The starting design is a 64-residue minibinder whose two helices lie across a helical face of bacterioferritin, an iron-storage protein, and the loop beside it.

Target sequence: MKGDPKVIDYLNQALTNELTAINQYWLHYRVLHHWGVRKLAEYERHESIDEMKHADTLSERVLFLDGLPNFQAIHKLKVGETVEEILKADLALEMEAIPLLKDAIAHCETVRDYVSREIFERILESEEEHVDFLETQFDMIERMGLQNYVQLQSEPAGED

Starting binder sequence: SKSEELRKQAKSLEENMIKQFEEMFKILEEKGLSPEEIEDLYAFMGFMMKIIKSILKKAIKAAQ

A model of the two together, with the target as the first chain:
């Protein structure tokens, strides 16, 4: 099916953001795991996998619309030097992605591409949930202090 | 041709993915991760290469 060129462009811009997130969250997973911060490391690993699912969905839609998925464009990876820097880098990446998704949704409405709009809406919901998680971590750090937060995130994810 | 263009882009995509993974290996080495810890990146590479293979299959089918 021939798609709207601007919808295809939005899909590819979102794909670039997803590829950046996939790699950055996987690096943060490995670094946190190396430091023994295993609970937060497992969260980063799961988030990287979720972004892979978004990238797969976006690339399939581009192909369906007779576009070519752009896997060659990736933004600069920002790997934090501390637990707090890791959380800040992840939040910044999410906050940069959200305006693009909102603009894409608005454009999909104007050209009546409802299936692409729904894809962007599901991804937006996922990214907003990630932002909520990250903001909650900063609130916890403020409440209990960084050392206690790191100790909490270094405990196993539970035995049940 | 359009098919030949798609195949060239798919090959370039694979080469760029390998380059990106080489950069990620360097980052982890600089952070002091052991060879065993870095080896898990191969499982991640496999997952990403699955996406590439899916795209190559769809692009070739579309060119027929």
């Amino acid at each position: 099916m021939k798609g709207d060129p601007k919808v295809i462009d939005y899909l590819n811009q979102a794909l670039t953001n997803e590829l950046t997130a996939i790699n950055q969250y996987w690096l943060h997973y490995r670094v946190l795991h190396h430091w023994g911060v295993r609970k937060l490391a497992e969260y980063e690993r799961h988030e990287s996998i979720d972004e892979m699912k978004h990238a797969d969905t976006l690339s399939e839609r581009v192909l369906f619309l007779d576009g070519l998925p752009n896997f060659q464009a990736i933004h600069k990876l920002k790997v934090g030097e501390t637990v707090e820097e890791i959380l800040k880098a992840d939040l910044a990446l999410e906050m940069e992605a959200i305006p693009l998704l909102k603009d894409a949704i608005a454009h999909c409405e104007t050209v009546r591409d409802y299936v692409s709009r729904e894809i962007f809406e599901r991804i937006l919901e996922s990214e907003e949930e990630h932002v909520d998680f990250l903001e909650t971590q900063f609130d916890m750090i403020e409440r209990m202090g960084l050392q206690n937060y790191v100790q909490l995130q270094s405990e196993p994810a539970g035995e049940d | 041709s359009k098919s030949e263009e798609l195949r060239k882009q798919a090959k370039s995509l694979e080469e760029n993915m390998i380059k990106q993974f080489e950069e990620m290996f360097k980052i982890l080495e600089e952070k002091g991760l052991s060879p065993e810890e870095i080896e898990d990146l191969y499982a991640f590479m496999g997952f990403m290469m699955k996406i590439i293979k899916s795209i190559l299959k769809k692009a070739i089918k579309a060119a027929q």

All structures and outcomes here are a model's predictions, unverified by experiment.

On the binder's first helix, Leu13, Gln20 and Met24 meet target Phe71, Ile74 and Leu27, respectively. On the second, Phe44 rests against target Ile22, Trp26 and Met52. Binder Lys31, Asp40 and Lys58 form salt bridges with target Glu81, Arg30 and Glu60. Each mutant is built from and compared with the baseline, the best design so far.

## Lys58Leu

What happens when this second-helix lysine becomes leucine?

Result: A large predicted loss. Lys58 pairs with target Glu60 and leans on target Leu63, whereas the mutant cannot be placed reliably. Leucine is shorter and uncharged, and either difference could matter.

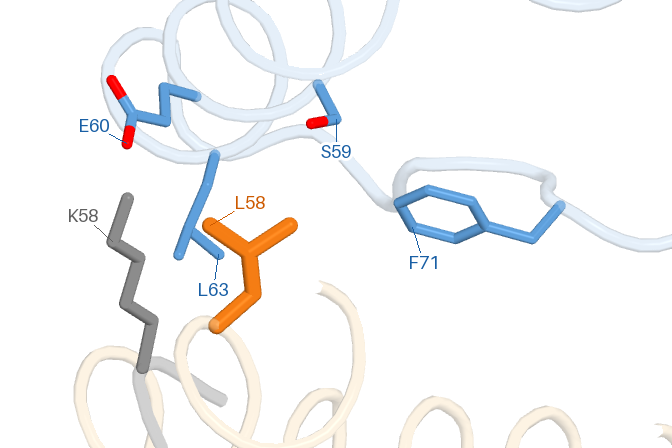
Lys58Leu near target Glu60 and Leu63, with the old side chain gray, the new one orange and target residues blue. In every panel, a dashed line is a polar contact in that particular model; the discussion ignores those that don't recur across predictions.

## Asn16Leu

Does a hydrophobic side chain suit this first-helix position?

Result: Essentially no predicted difference, so the baseline stays. Asn16 only grazes target Gln72. Leucine packs against it, and binder Lys2 gains a hydrogen bond to the backbone of target Asp66, but extra contacts need not improve a design.

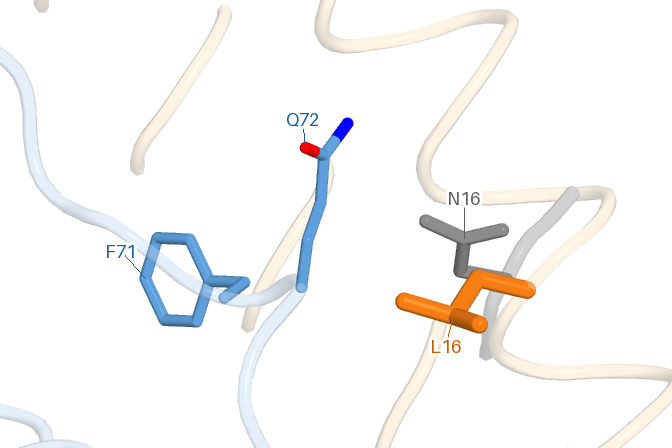
Asn16Leu beside target Phe71 and Gln72.

## Asp40Tyr

Can an aromatic ring replace this second-helix acid?

Result: The predicted loss is large. Asp40 forms a salt bridge with target Arg30, and the mutant has no dependable placement. Neutral, bulky tyrosine is probably a poorer partner for that positive charge.

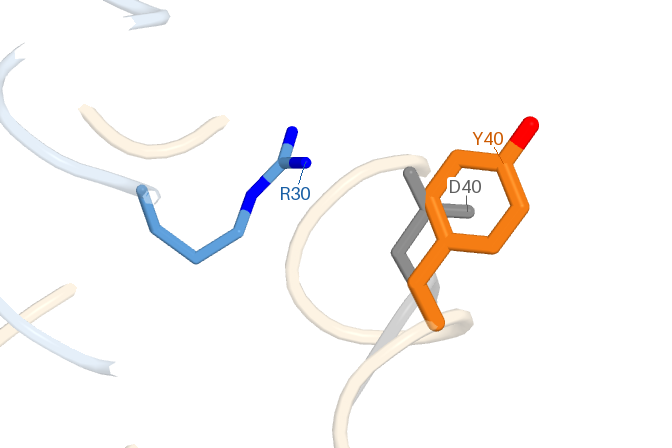
Asp40Tyr laid onto the baseline's pose, beside target Arg30.

## Phe44Val

How does valine fare in the middle of the second helix?

Result: It brings a large predicted loss. Phe44 spans target Ile22, Trp26 and Met52, while the mutant's position is uncertain. Valine is probably too short to cover this hydrophobic patch.

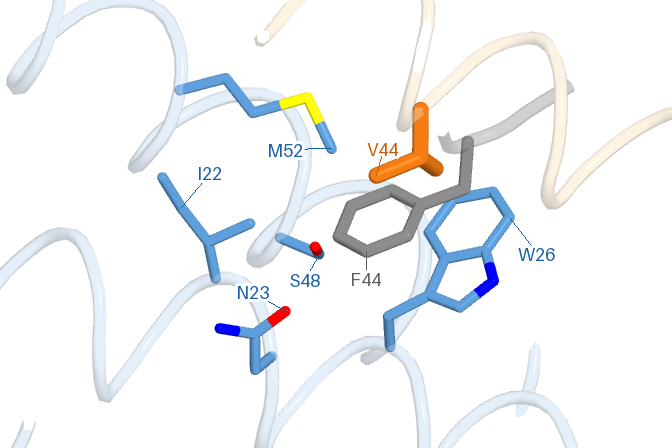
Phe44Val among target Ile22, Trp26 and Met52.

## Ile55Val

What does trimming one carbon from binder Ile55 do?

Result: A predicted gain, and Val55 joins the baseline. Both side chains touch target Phe71 from the second helix, and binder Glu5 now reaches target Leu68. The smaller residue may let the binder settle differently, though the local contacts offer no clear explanation.

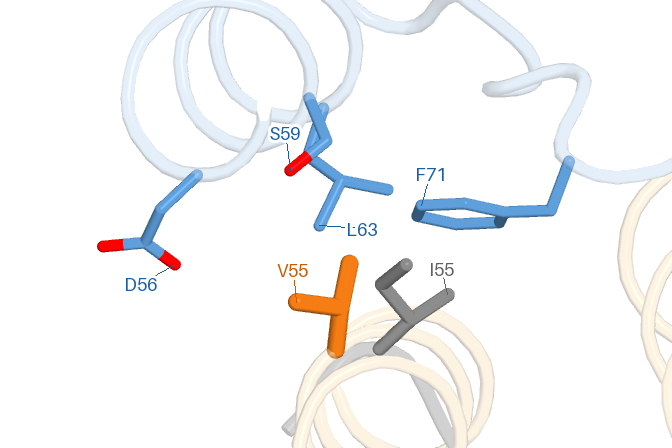
Ile55Val near target Ser59, Leu63 and Phe71.

## Asp40Glu

What if binder position 40 keeps its charge but grows longer?

Result: The prediction is level, and Asp40 stays. Glutamate preserves the salt bridge to target Arg30 and adds contact with target Trp26, while binder Glu5 and Leu56 lose their contacts. Alongside the tyrosine mutant, this suggests that charge matters more than exact length.

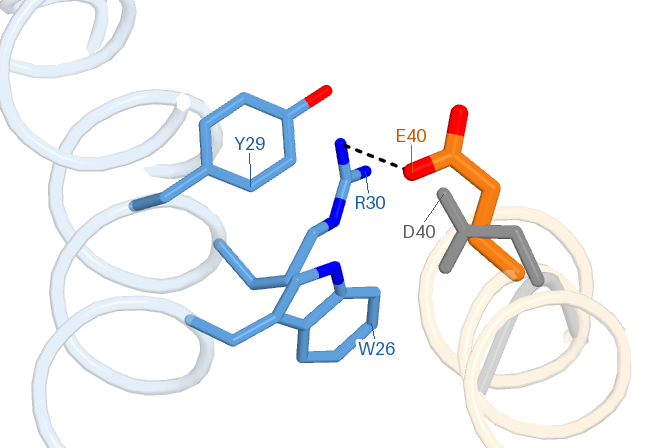
Asp40Glu with target Trp26, Tyr29 and Arg30.

## Gln9Glu

How does an acid compare with an amide early in the first helix?

Result: A large loss is predicted. In the baseline, Gln9 lies against target Gln72, but no convincing arrangement emerges with glutamate. Their shapes are similar, so the cost may come from an unpaired charge at the interface.

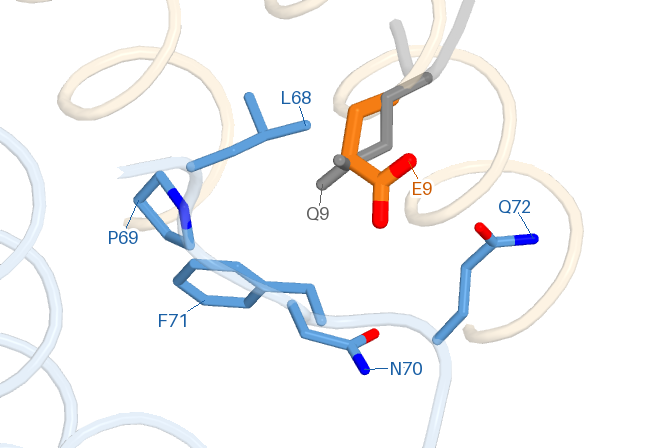
Gln9Glu beside the target loop from Leu68 to Gln72.

## Asn16Tyr, Lys31Val and Val55Leu

What follows from these changes across both helices?

Result: Together they give a large predicted loss. In the baseline, Asn16 hydrogen-bonds to the backbone of target Gln72, Lys31 engages target Val31, Gly80 and Glu81, and Val55 touches target Phe71. The mutant has no reliable pose. Valine cannot reproduce lysine's polar contacts, but no single change can be blamed.

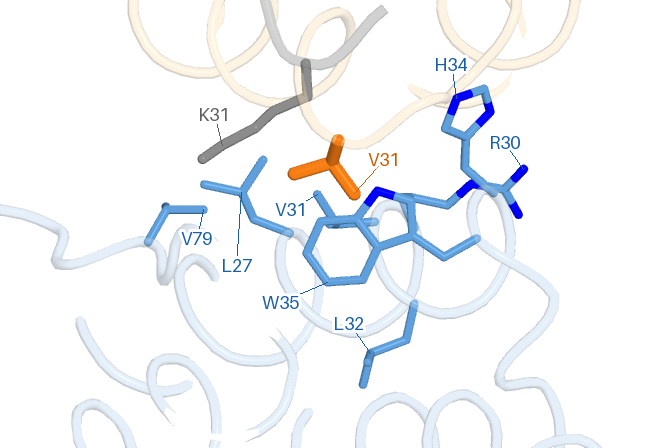
Lys31Val laid onto the baseline's pose, near target Val31, Trp35 and Val79.

## Ile52Val

Does shortening this second-helix isoleucine matter?

Result: Neither gain nor loss is predicted, and Ile52 remains. Valine still meets target Phe71. Binder Leu13 gains contact with target Gln72 while binder Glu5, Leu56 and Ala59 lose contacts, shifts that may offset one another.

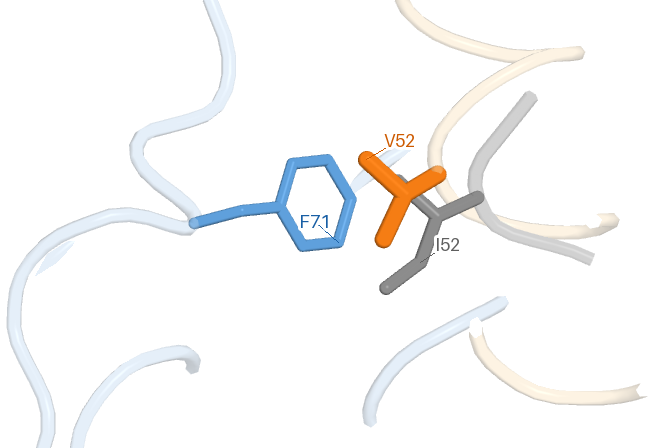
Ile52Val beside target Phe71.

## Leu13Thr, Asn16Phe and Lys31Tyr

What do a small polar residue and two rings do along the first helix?

Result: A large predicted gain, and all three enter the baseline. Where Leu13 had come to merely brush target Gln72, Thr13 hydrogen-bonds to it and touches target Phe71. Phe16 trades asparagine's hydrogen bond for packing across target Phe71, Gln72 and Ile74.

Tyr31 gives up the salt bridge to target Glu81 but adds contact with target Trp35 and Val79, hydrogen-bonding to the target backbone at both Val79 and Gly80. Binder Met17 also reaches target Ile74. Fuller coverage of the loop plausibly explains the gain, which belongs to the changes as a set.

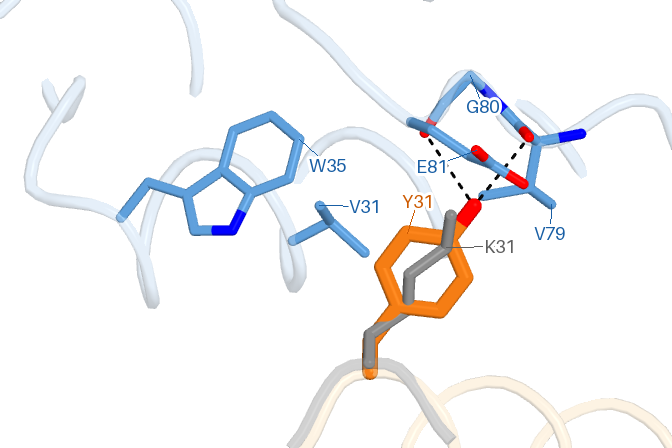
Lys31Tyr among target Val31, Trp35, Val79, Gly80 and Glu81.

## Phe16Tyr, Ile27Phe and Tyr31Ile

Can the first helix's aromatic residues be rearranged?

Result: The mutant shows a large predicted loss. Baseline Phe16 covers target Phe71, Gln72 and Ile74, while Ile27 and Tyr31 meet target Val79. The new contacts cannot be trusted. Isoleucine lacks tyrosine's hydrogen-bonding hydroxyl, although added bulk at 16 or 27 could also contribute.

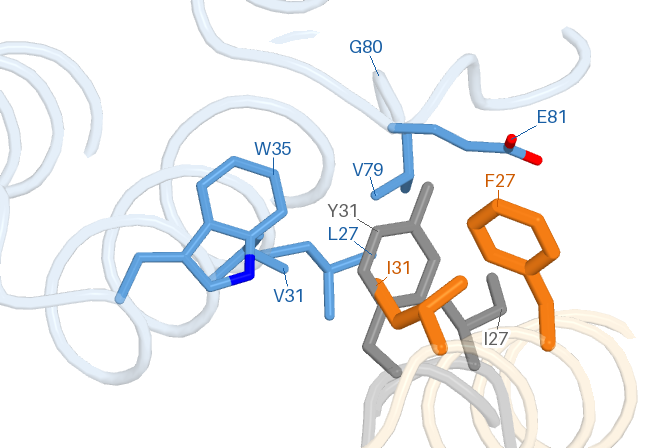
Tyr31Ile and Ile27Phe near target Leu27, Trp35 and Val79.

## Met24Gln

Does a polar residue of similar length suit this first-helix site?

Result: A large predicted loss. Glutamine keeps methionine's contacts with target Asn23 and Leu27, adds a hydrogen bond to that asparagine and reaches target Leu77. However, binder Phe16 leaves target Phe71, and binder Met17 and Gln20 leave target Ile74. The new bond probably cannot repay the lost packing and the cost of taking an amide out of water.

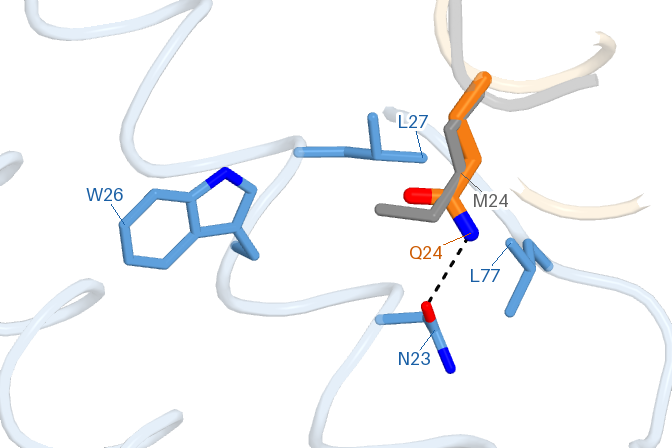
Met24Gln among target Asn23, Leu27 and Leu77.

## Met24Ala, Phe44Tyr and Ile52Val

What if two binder side chains shrink while a third gains a hydroxyl?

Result: The combination produces a large predicted loss. The original residues touch target Leu27, Trp26 and Phe71, respectively, and the mutant's placement is unresolved. Ile52Val was neutral on an earlier baseline, so suspicion falls on lost packing at 24 or the hydroxyl at 44.

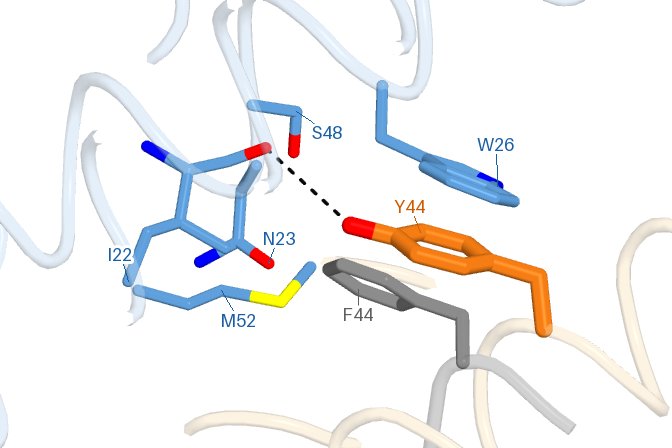
Phe44Tyr near target Ile22, Trp26 and Met52.

## Val55Gly, Leu56Val and Lys58Leu

How does the far end of the second helix respond to smaller residues?

Result: With a large predicted loss. Baseline Val55 and Leu56 both touch target Phe71, and Lys58 pairs with target Glu60. The mutant finds no well-defined pose. Glycine removes packing and tends to destabilize helices, but Lys58Leu, costly alone earlier, might suffice.

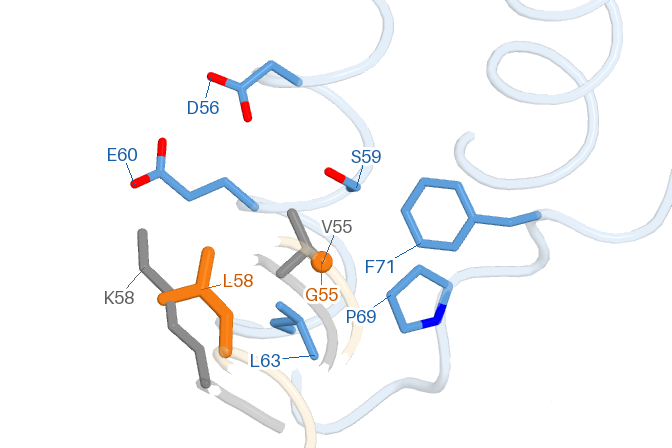
Val55Gly and Lys58Leu near target Glu60, Leu63 and Phe71.

## Phe16Leu, Gln20Trp and Ile27Tyr

What happens when the first helix gives up one ring and acquires two?

Result: The prediction is a large loss. Baseline Phe16 and Gln20 share target Ile74, and Ile27 touches target Val79. The mutant cannot be positioned with confidence. Crowding by the new rings or removal of Phe16 could be responsible.

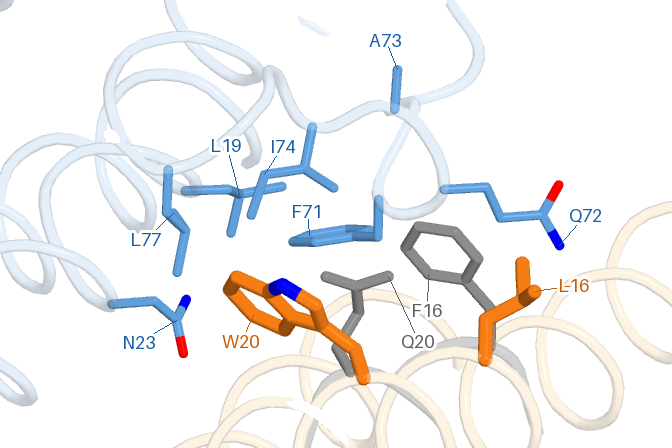
Phe16Leu and Gln20Trp near target Phe71, Gln72 and Ile74.

## Met48Ile

Can a branched side chain replace this second-helix methionine?

Result: A predicted tie, so Met48 stays. Both residues contact target Ile22 and Met52, suggesting that either hydrophobic shape serves.

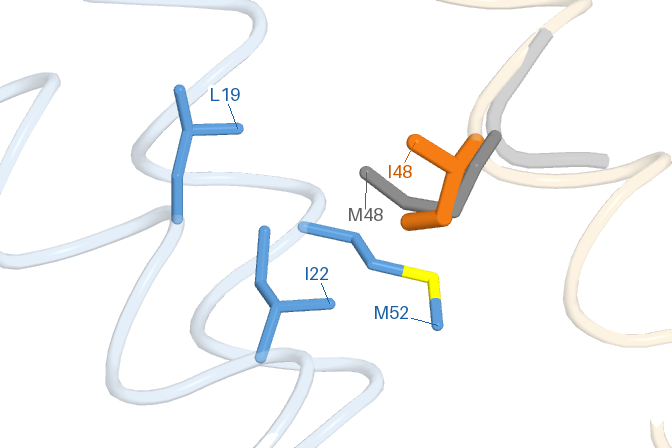
Met48Ile beside target Leu19, Ile22 and Met52.

## Ile51Trp

What does a much larger residue do one turn further along?

Result: A predicted gain, and Trp51 is kept. Baseline Ile51 scarcely reaches target Asp56. Tryptophan hydrogen-bonds to it and lies against target Leu19, Ala55 and Phe71, apparently filling unused space. Binder Gln9 and Val55 lose some packing, and Lys58 loses its salt bridge, so that bridge is evidently dispensable in this setting.

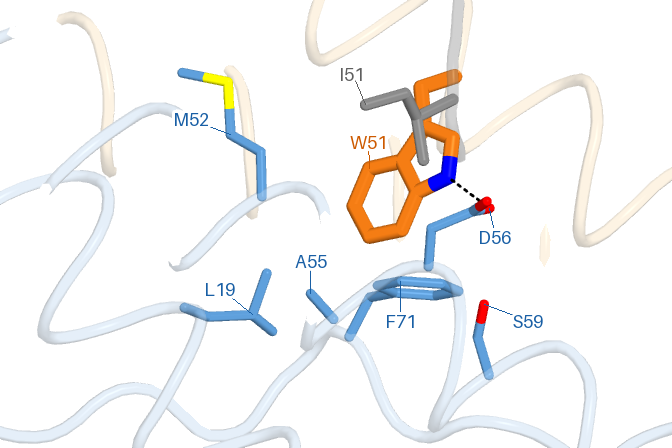
Ile51Trp among target Leu19, Ala55, Asp56 and Phe71.

## The resulting design

The best design overall carries Leu13Thr, Asn16Phe, Lys31Tyr, Ile51Trp and Ile55Val. It is a large predicted gain over the start, with a confidently modelled interface.

Final binder sequence: SKSEELRKQAKSTEEFMIKQFEEMFKILEEYGLSPEEIEDLYAFMGFMMKWIKSVLKKAIKAAQ

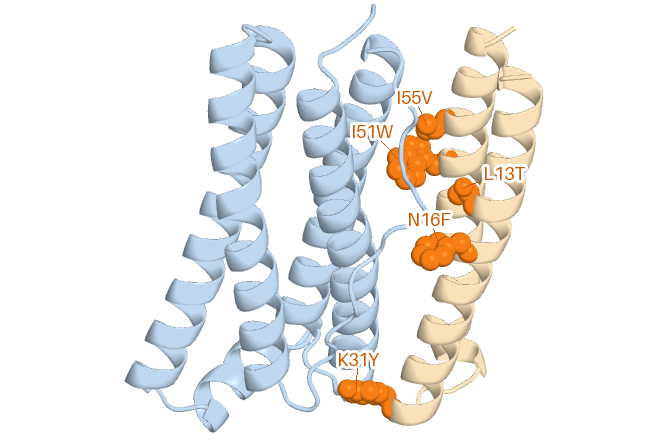
The final complex, with the target pale blue, the binder pale orange and changed side chains as orange spheres.

On the binder's first helix, the predictions favor Thr13, Phe16 and Tyr31 as a set, combining aromatic packing with hydrogen bonds along the target loop, plus hydrophobic Met24 against target Leu27. On the second, they favor an acid at 40 facing target Arg30, phenylalanine at 44 and methionine or isoleucine at 48 over target Ile22, and a large tryptophan at 51 with a compact valine at 55 around target Phe71.

They disfavor glutamate at binder position 9, glutamine at 24, tyrosine at 40, valine at 44 and leucine at 58. Branched aliphatic residues at 31 and rings at 20 or 27 also look risky, though these appear only alongside other changes.